User: The target is a hemerythrin-like metal-binding protein from Burkholderiales.

Target sequence: MTQFSQEAGLSADAPYELVWSDAMVLGHAPIDAAHEEFVEVVTALGRCTEESMLACLEALDTHLVSHFETEREWMERTGFPPADCHLDEHQRVLDTVQQVYSRALAGTITLLAVKRLAEALVDWFPGHATYMDSALSTWINKKVYGGAPVVLRRHAVPSDWRADATA

Starting binder sequence: MTVEEFLESARRFYRRFAREGFPGTSAEILYIFFGGALFLDSLPPEDQERVERRLRELRRRMRRLRRRRLQ

In silico complex, binder last:
């Protein structure tokens, strides 16, 4: 059981940590590799201490810059139609992480707030991966590999998610 | 931004999620789950505790709904 979940009083019905599994594989190796690393850096952030907080935030920032740039390059290269919404969400996540990191460097944020950021990323990521990065992965495979079917390990997408016209 | 405005936004997001199964707009997702940490850190301790309690309740319900829908 993670210290973050127990100390923040966040454990109730399910773990507040991401656990990498085959169910998270989208079928595009560069994105899947970035997602596995995301799980690692967010888990480390959730477990951080006063002493490790800055290093964990730096690792998260470095990861997100690289991760989101990789996805941006694929969107641009393949002409991904909903790219603007996807990139905007990435920028908002990155802005928030960088604000927290900047405040941590200045000594004006608490360890608890940093752990709240980790929890927020845990809550955000499964939906983002399942509905936005899955669409990108499918699009890339279609444009690059001629539309060969991508077999998702978790086939069921919630039917109510497909009704999300957004906005 | 007031505590009540933040909590109303969170409740509105949860009601939309419960009804329609989508997380709402990108701005609401980011606000509730990323911006909320900074907002909470700026509050007096008694307000932080009150807000955290209500957010924990909403998050538990959201996570249960999400798990049921993925199964």

All structures and binding effects discussed here are computed by a model rather than measured.

The first step is A37Y, in the binder's second helix, where alanine rests against the target's R116. What is its effect on binding?

Expert: Binding is predicted to suffer, so the starting design stays. The model finds no reliable placement for the variant, which suggests that tyrosine is too bulky for this spot.

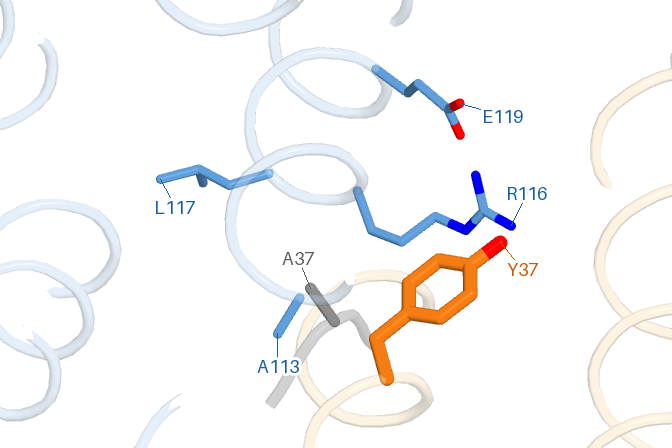
A37Y near the target's A113, R116, L117 and E119, with the old side chain gray, the new one orange and target residues blue. Each close-up shows one of several predicted models, with close polar atoms joined by dashes; a bond that most other predictions lack is treated as absent in the text.

User: Suppose that same alanine beside the target's R116 becomes valine, A37V. What happens?

Expert: Binding would likely improve, making this the best design so far. The binder settles differently, and V37 touches the target's L117 as well as R116. A small branched side chain probably fills space that alanine leaves empty, without tyrosine's crowding.

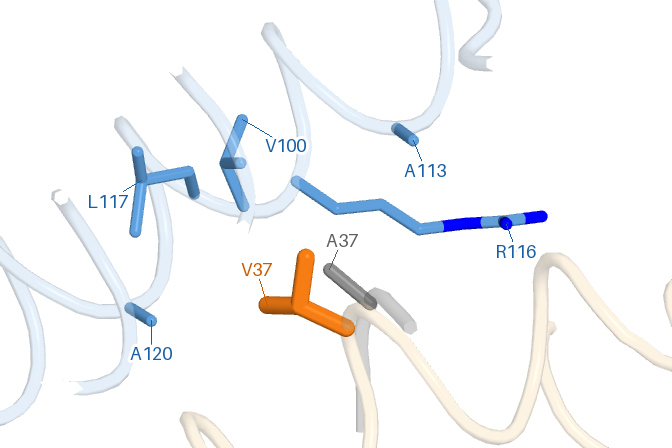
A37V with the target's V100, A113, R116, L117 and A120.

User: The binder's S26 hydrogen-bonds to the target's E89. Would S26Q hurt its grip?

Expert: No, predicted binding holds about steady, and the substitution is not kept. Glutamine retains the hydrogen bond and also lies against E89. That gain may be offset elsewhere, as the binder's I29 leaves the target's D123 and its R60 loses a salt bridge to D13.

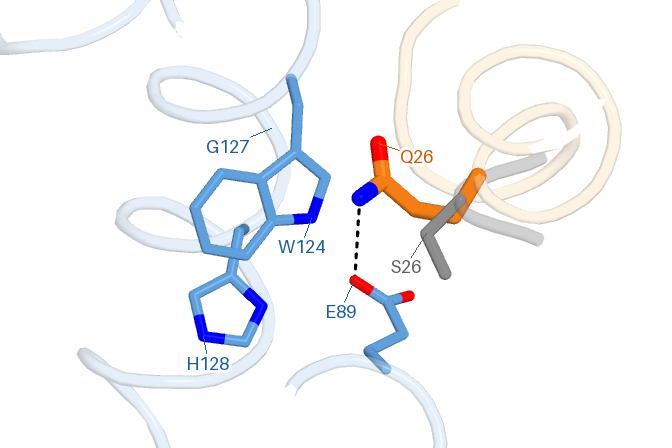
S26Q with the target's E89, W124, G127 and H128.

User: The binder's I29 touches the target's D123 and W124, while F34 nestles among V93, T96, L117, A120, L121 and W124. Characterise the effect of I29W/F34Y.

Expert: Computed binding weakens, and the pair is dropped. W29 loses W124, while Y34 loses L117 but hydrogen-bonds to the backbone of A120. The binder moves, and its F33 comes away from the target. Extra bulk may be responsible, but neither substitution can be blamed individually.

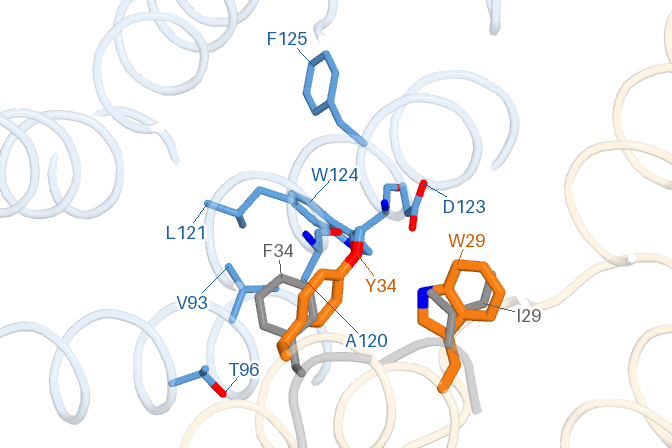
I29W/F34Y with the target's V93, T96, A120, L121, D123 and W124.

User: The binder's Y31 only grazes the target's R92. What would happen with Y31D?

Expert: Binding is expected to improve, so D31 joins V37 in the best design so far. The binder repositions, and aspartate forms a salt bridge with R92. Pairing opposite charges here seems to outweigh the loss of the bridge between the binder's R60 and the target's D13.

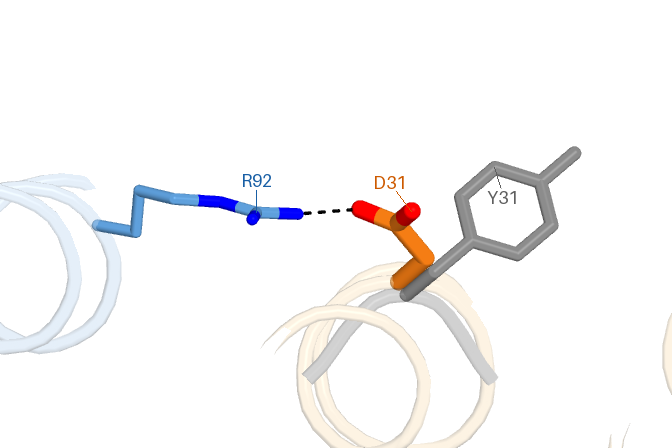
Y31D with the target's R92.

User: The binder's A27 makes faint contact with the target's E89 and R92. Would A27S weaken binding?

Expert: Yes, the model predicts so, and alanine stays. Serine finds no lasting partner, and as the binder moves, its R59 lies less closely against the target's D123. In this setting, the hydroxyl apparently earns nothing in return.

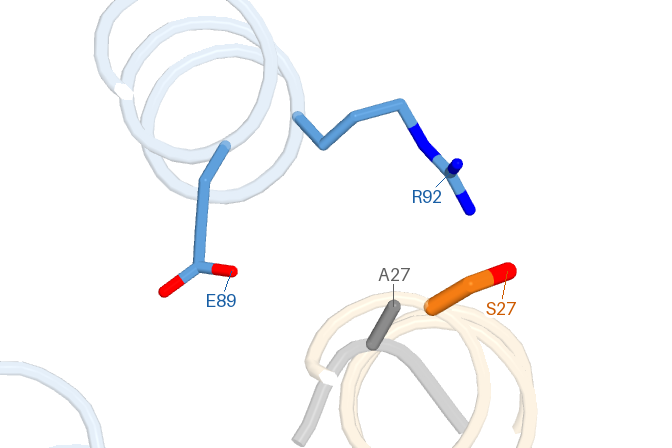
A27S with the target's E89 and R92.

User: In the binder's third helix, R63 leans on the target's Y16. How does R63V affect binding?

Expert: Predicted binding suffers, and arginine stays. Valine is probably too short to hold on to the target. The binder's R66 gains a salt bridge to the target's E7 in the altered arrangement, but its Q48 loses a hydrogen bond to R116.

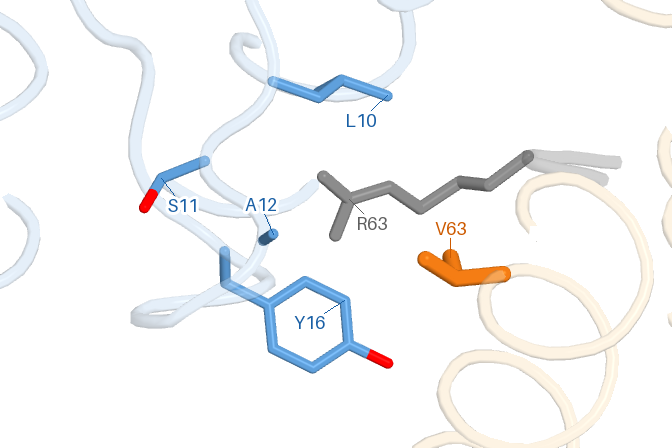
R63V with the target's L10, S11, A12 and Y16.

User: The binder's P23 touches the target's Y131, and L30 lies against E89, R92 and W124. Suppose P23E/L30M is introduced.

Expert: Binding would probably weaken, so neither is kept. Both new residues retain the old partners, but the binder moves, and its Q48 and E52 lose their hydrogen bond and salt bridge to the target's R116. Those losses could explain the result, though which substitution causes them is unclear.

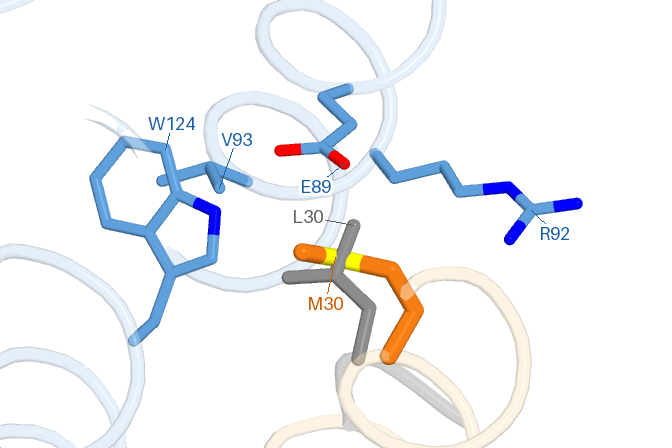
L30M with the target's E89, R92, V93 and W124.

User: The binder's R59 touches the target's Y16 and D123 and forms salt bridges with E119 and D123. Would R59F loosen its hold?

Expert: Yes, a weaker hold is predicted, and R59 stays. Phenylalanine makes no consistent contact, and the binder's I29 slips off the target's W124. An uncharged ring presumably cannot replace arginine between two acidic side chains.

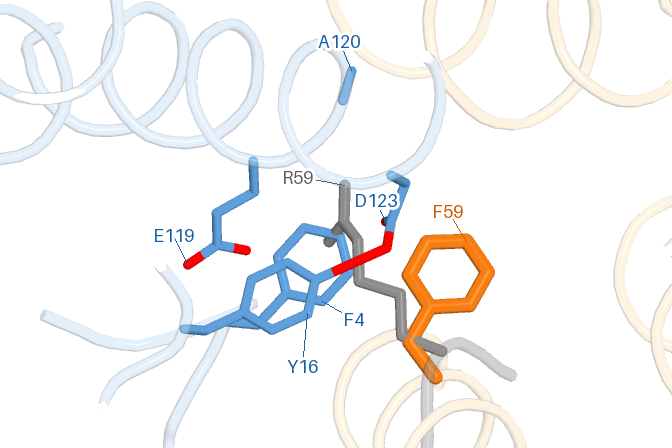
R59F with the target's F4, Y16, E119, A120 and D123.

User: Back in the second helix, L38 sits against the target's Q99 and R103. Characterise the effect of L38T.

Expert: Computed binding drops sharply, so leucine remains. Threonine just brushes those residues, and the binder's placement changes. Leucine's longer, nonpolar side chain is probably needed to cover the carbon-rich stems of Q99 and R103.

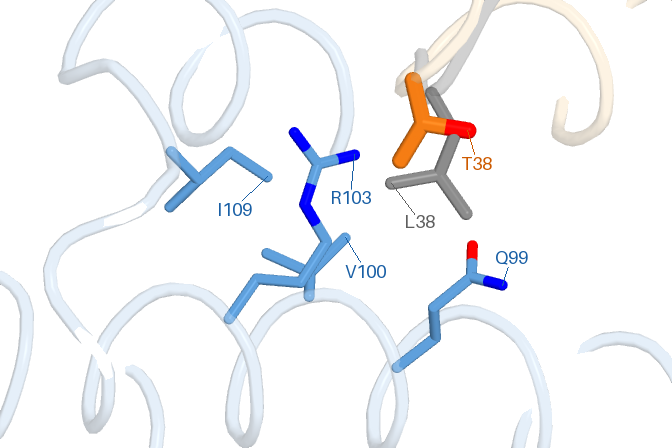
L38T with the target's Q99, V100, R103 and I109.

User: The binder's F33 rests on the target's A120 and D123. What if F33Y is introduced?

Expert: Binding would likely weaken, and phenylalanine stays. Tyrosine touches the same residues, but the binder moves and its Q48 loses the hydrogen bond to the target's R116. The added hydroxyl may be awkward to accommodate, though the local contacts don't show why.

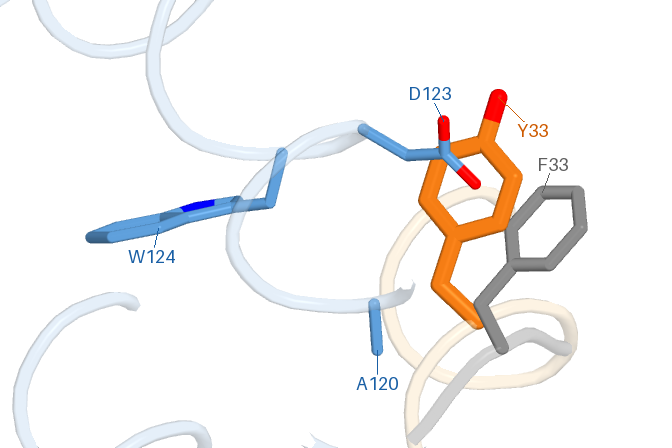
F33Y with the target's A120, D123 and W124.

User: L38A/R59E changes both the leucine against the target's Q99 and R103 and the arginine bridging E119 and D123. Would it hurt?

Expert: Yes, the predicted loss is large, and the pair is discarded. No dependable bound arrangement emerges. Alanine would remove most of leucine's contact surface, and glutamate would face like charges, but their separate contributions are unknown.

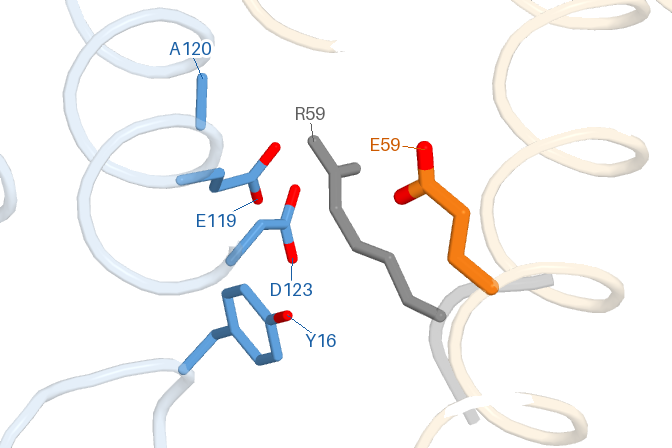
R59E, with the variant laid onto the earlier design's pose, beside the target's Y16, E119, A120 and D123.

User: What is the effect of R59Y, again replacing the arginine that touches the target's Y16 and bridges E119 and D123?

Expert: Binding suffers badly in the prediction, so R59 remains. Tyrosine keeps contact with Y16 but loses both salt bridges, and the displaced binder's I29 leaves the target's W124. Every replacement tried here removes the positive charge, which points to that charge as the important feature.

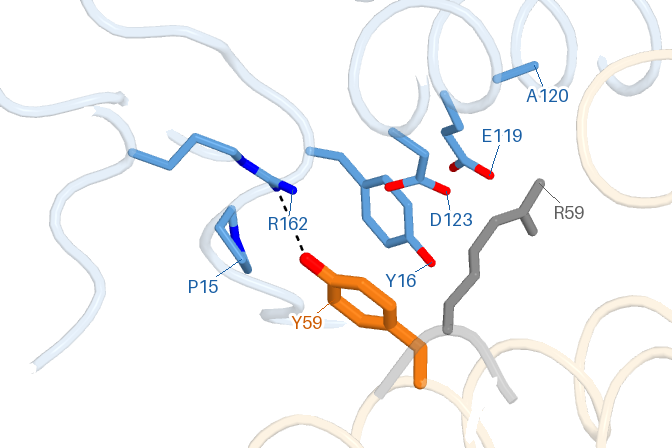
R59Y with the target's P15, Y16, E119, A120, D123 and R162.

User: Suppose F34L is introduced, where phenylalanine sits among the target's V93, T96, L117, A120, L121 and W124.

Expert: Binding is predicted to improve, and L34 joins V37 and D31 in the best design so far. Leucine touches only V93, T96 and A120, so the contact changes don't explain the gain. A smaller, more flexible nonpolar side chain may simply fit with less strain.

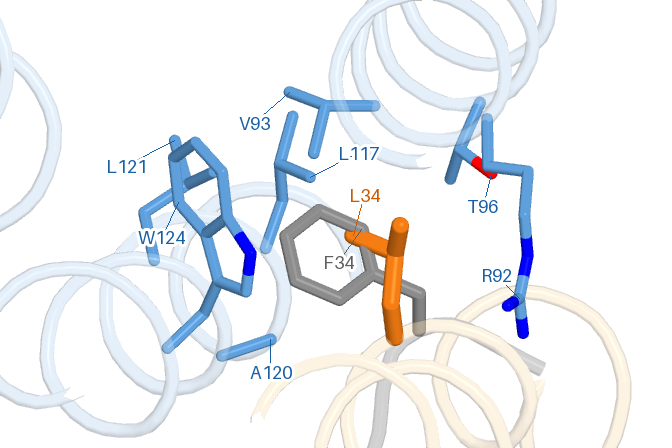
F34L with the target's R92, V93, T96, L117, A120, L121 and W124.

User: The binder's S26 hydrogen-bonds to the target's E89, and A27 skims E89 and R92. Would S26Q/A27S together hurt its grip?

Expert: No, they are expected to improve it, and both enter the best design so far. Q26 hydrogen-bonds to E89 and lies along it, while S27 hydrogen-bonds to R92 through both backbone and side chain. The binder's R63 also reaches the target's D164. Neither substitution helps alone in the earlier designs, so they may cooperate or depend on the changes made since.

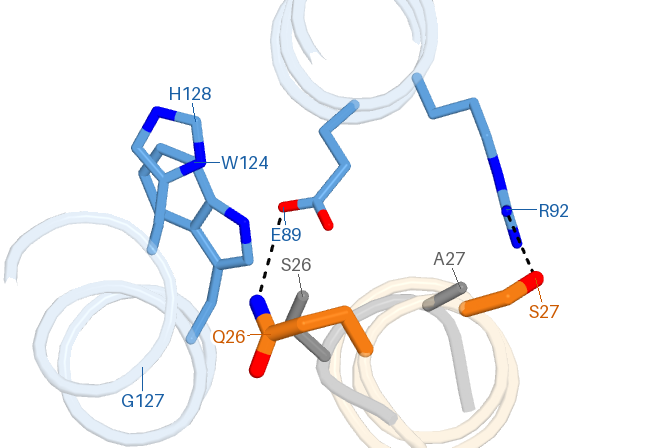
S26Q/A27S, with the old binder laid onto the new pose, beside the target's E89, R92, W124, G127 and H128.

User: Near the binder's C-terminus, L70 lightly brushes the target's A156, V157 and D164. Characterise the effect of L70Y.

Expert: Predicted binding is essentially unaltered, and leucine stays. Tyrosine meets the target's D160, while the binder's R63 loses D164. This looks like an even trade at the edge of the interface.

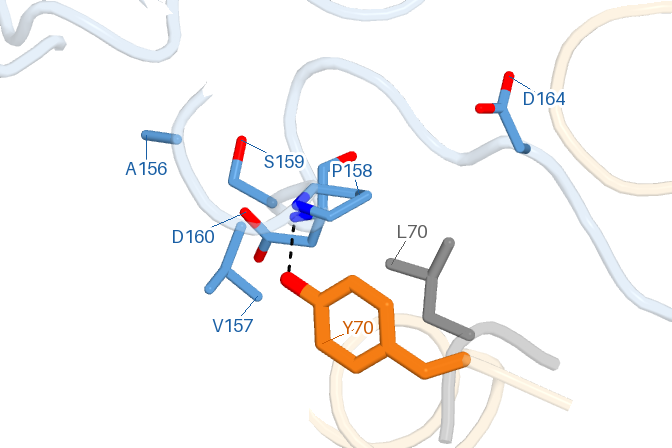
L70Y with the target's A156, V157, P158, S159, D160 and D164.

User: The binder's Q26 hydrogen-bonds to and rests against the target's E89, and I29 touches W124. What would Q26S/I29V do?

Expert: Binding would probably weaken, so the pair is dropped. Serine keeps only the hydrogen bond, while valine touches D123 as well as W124 in the repositioned complex. The result fits a role for glutamine alongside S27, but I29V could also be responsible.

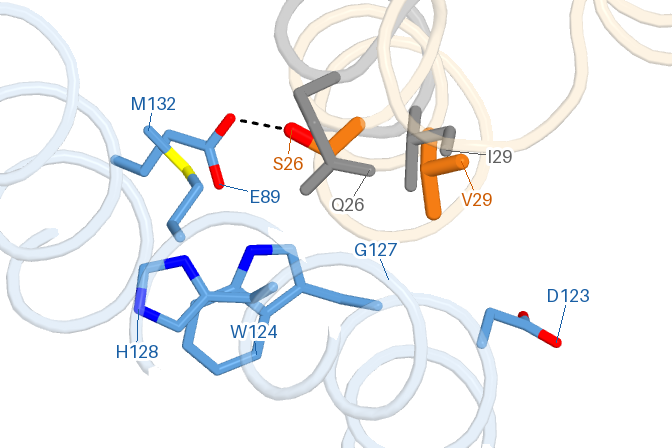
Q26S/I29V with the target's E89, D123, W124, G127, H128 and M132.

User: The binder's F33 still rests on the target's A120 and D123. Would F33Y hurt the best design so far?

Expert: Yes, computed binding falls steeply this time, and F33 stays. Tyrosine again retains both partners, but the binder moves, and its R63 trades the target's D164 for Y16. The contacts don't account for so large a loss, yet the hydroxyl is disfavored in both backgrounds.

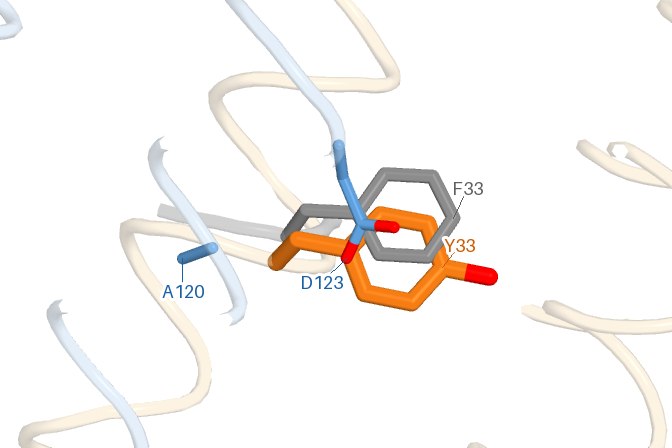
F33Y with the target's A120 and D123.

User: What is the effect of I29L, where isoleucine touches the target's W124?

Expert: Predicted binding hardly changes, and isoleucine is retained. Leucine keeps the W124 contact despite some movement of the binder, suggesting that either of these similarly sized nonpolar residues suits the position.

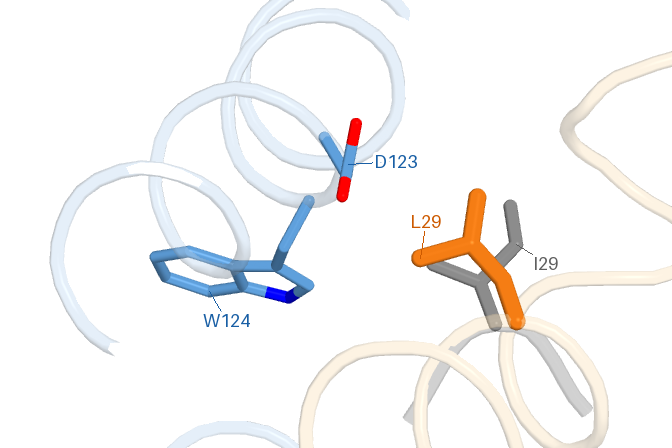
I29L with the target's D123 and W124.

User: Which design is best overall, and what does this target want from a binder?

Expert: The best carries S26Q/A27S/Y31D/F34L/A37V. Its predicted binding is far better than the starting design's, and the model is confident in its interface.

Final sequence: MTVEEFLESARRFYRRFAREGFPGTQSEILDIFLGGVLFLDSLPPEDQERVERRLRELRRRMRRLRRRRLQ

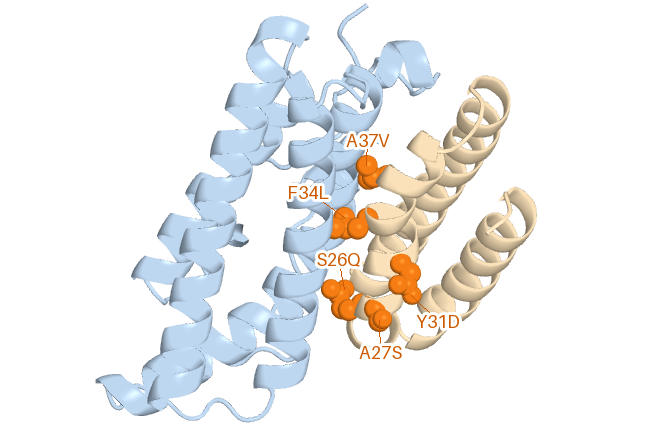
The whole final complex, with the target pale blue, the binder pale orange and side chains that differ from the start as orange spheres.

The predictions favor well-fitted nonpolar side chains along the binder's second helix: isoleucine or leucine at 29 against the target's W124, phenylalanine at 33 over A120 and D123, leucine at 34 among V93, T96 and A120, valine at 37 against R116 and L117, and leucine at 38 against Q99 and R103.

Around these, they favor complementary polar groups. The binder's D31 pairs with the target's R92, Q26 and S27 together engage E89 and R92, and R59 bridges E119 and D123. Arginine also beats valine at 63. The modelled interface further pairs the binder's D41 with the target's R103, and Q48 and E52 with R116, though those positions are untested.

The predictions argue against tyrosine at 33 or 37, shortening L38, and removing the positive charge at 59. They also suggest judging serine at 27 in context, since it helps only as part of a pair in a later design.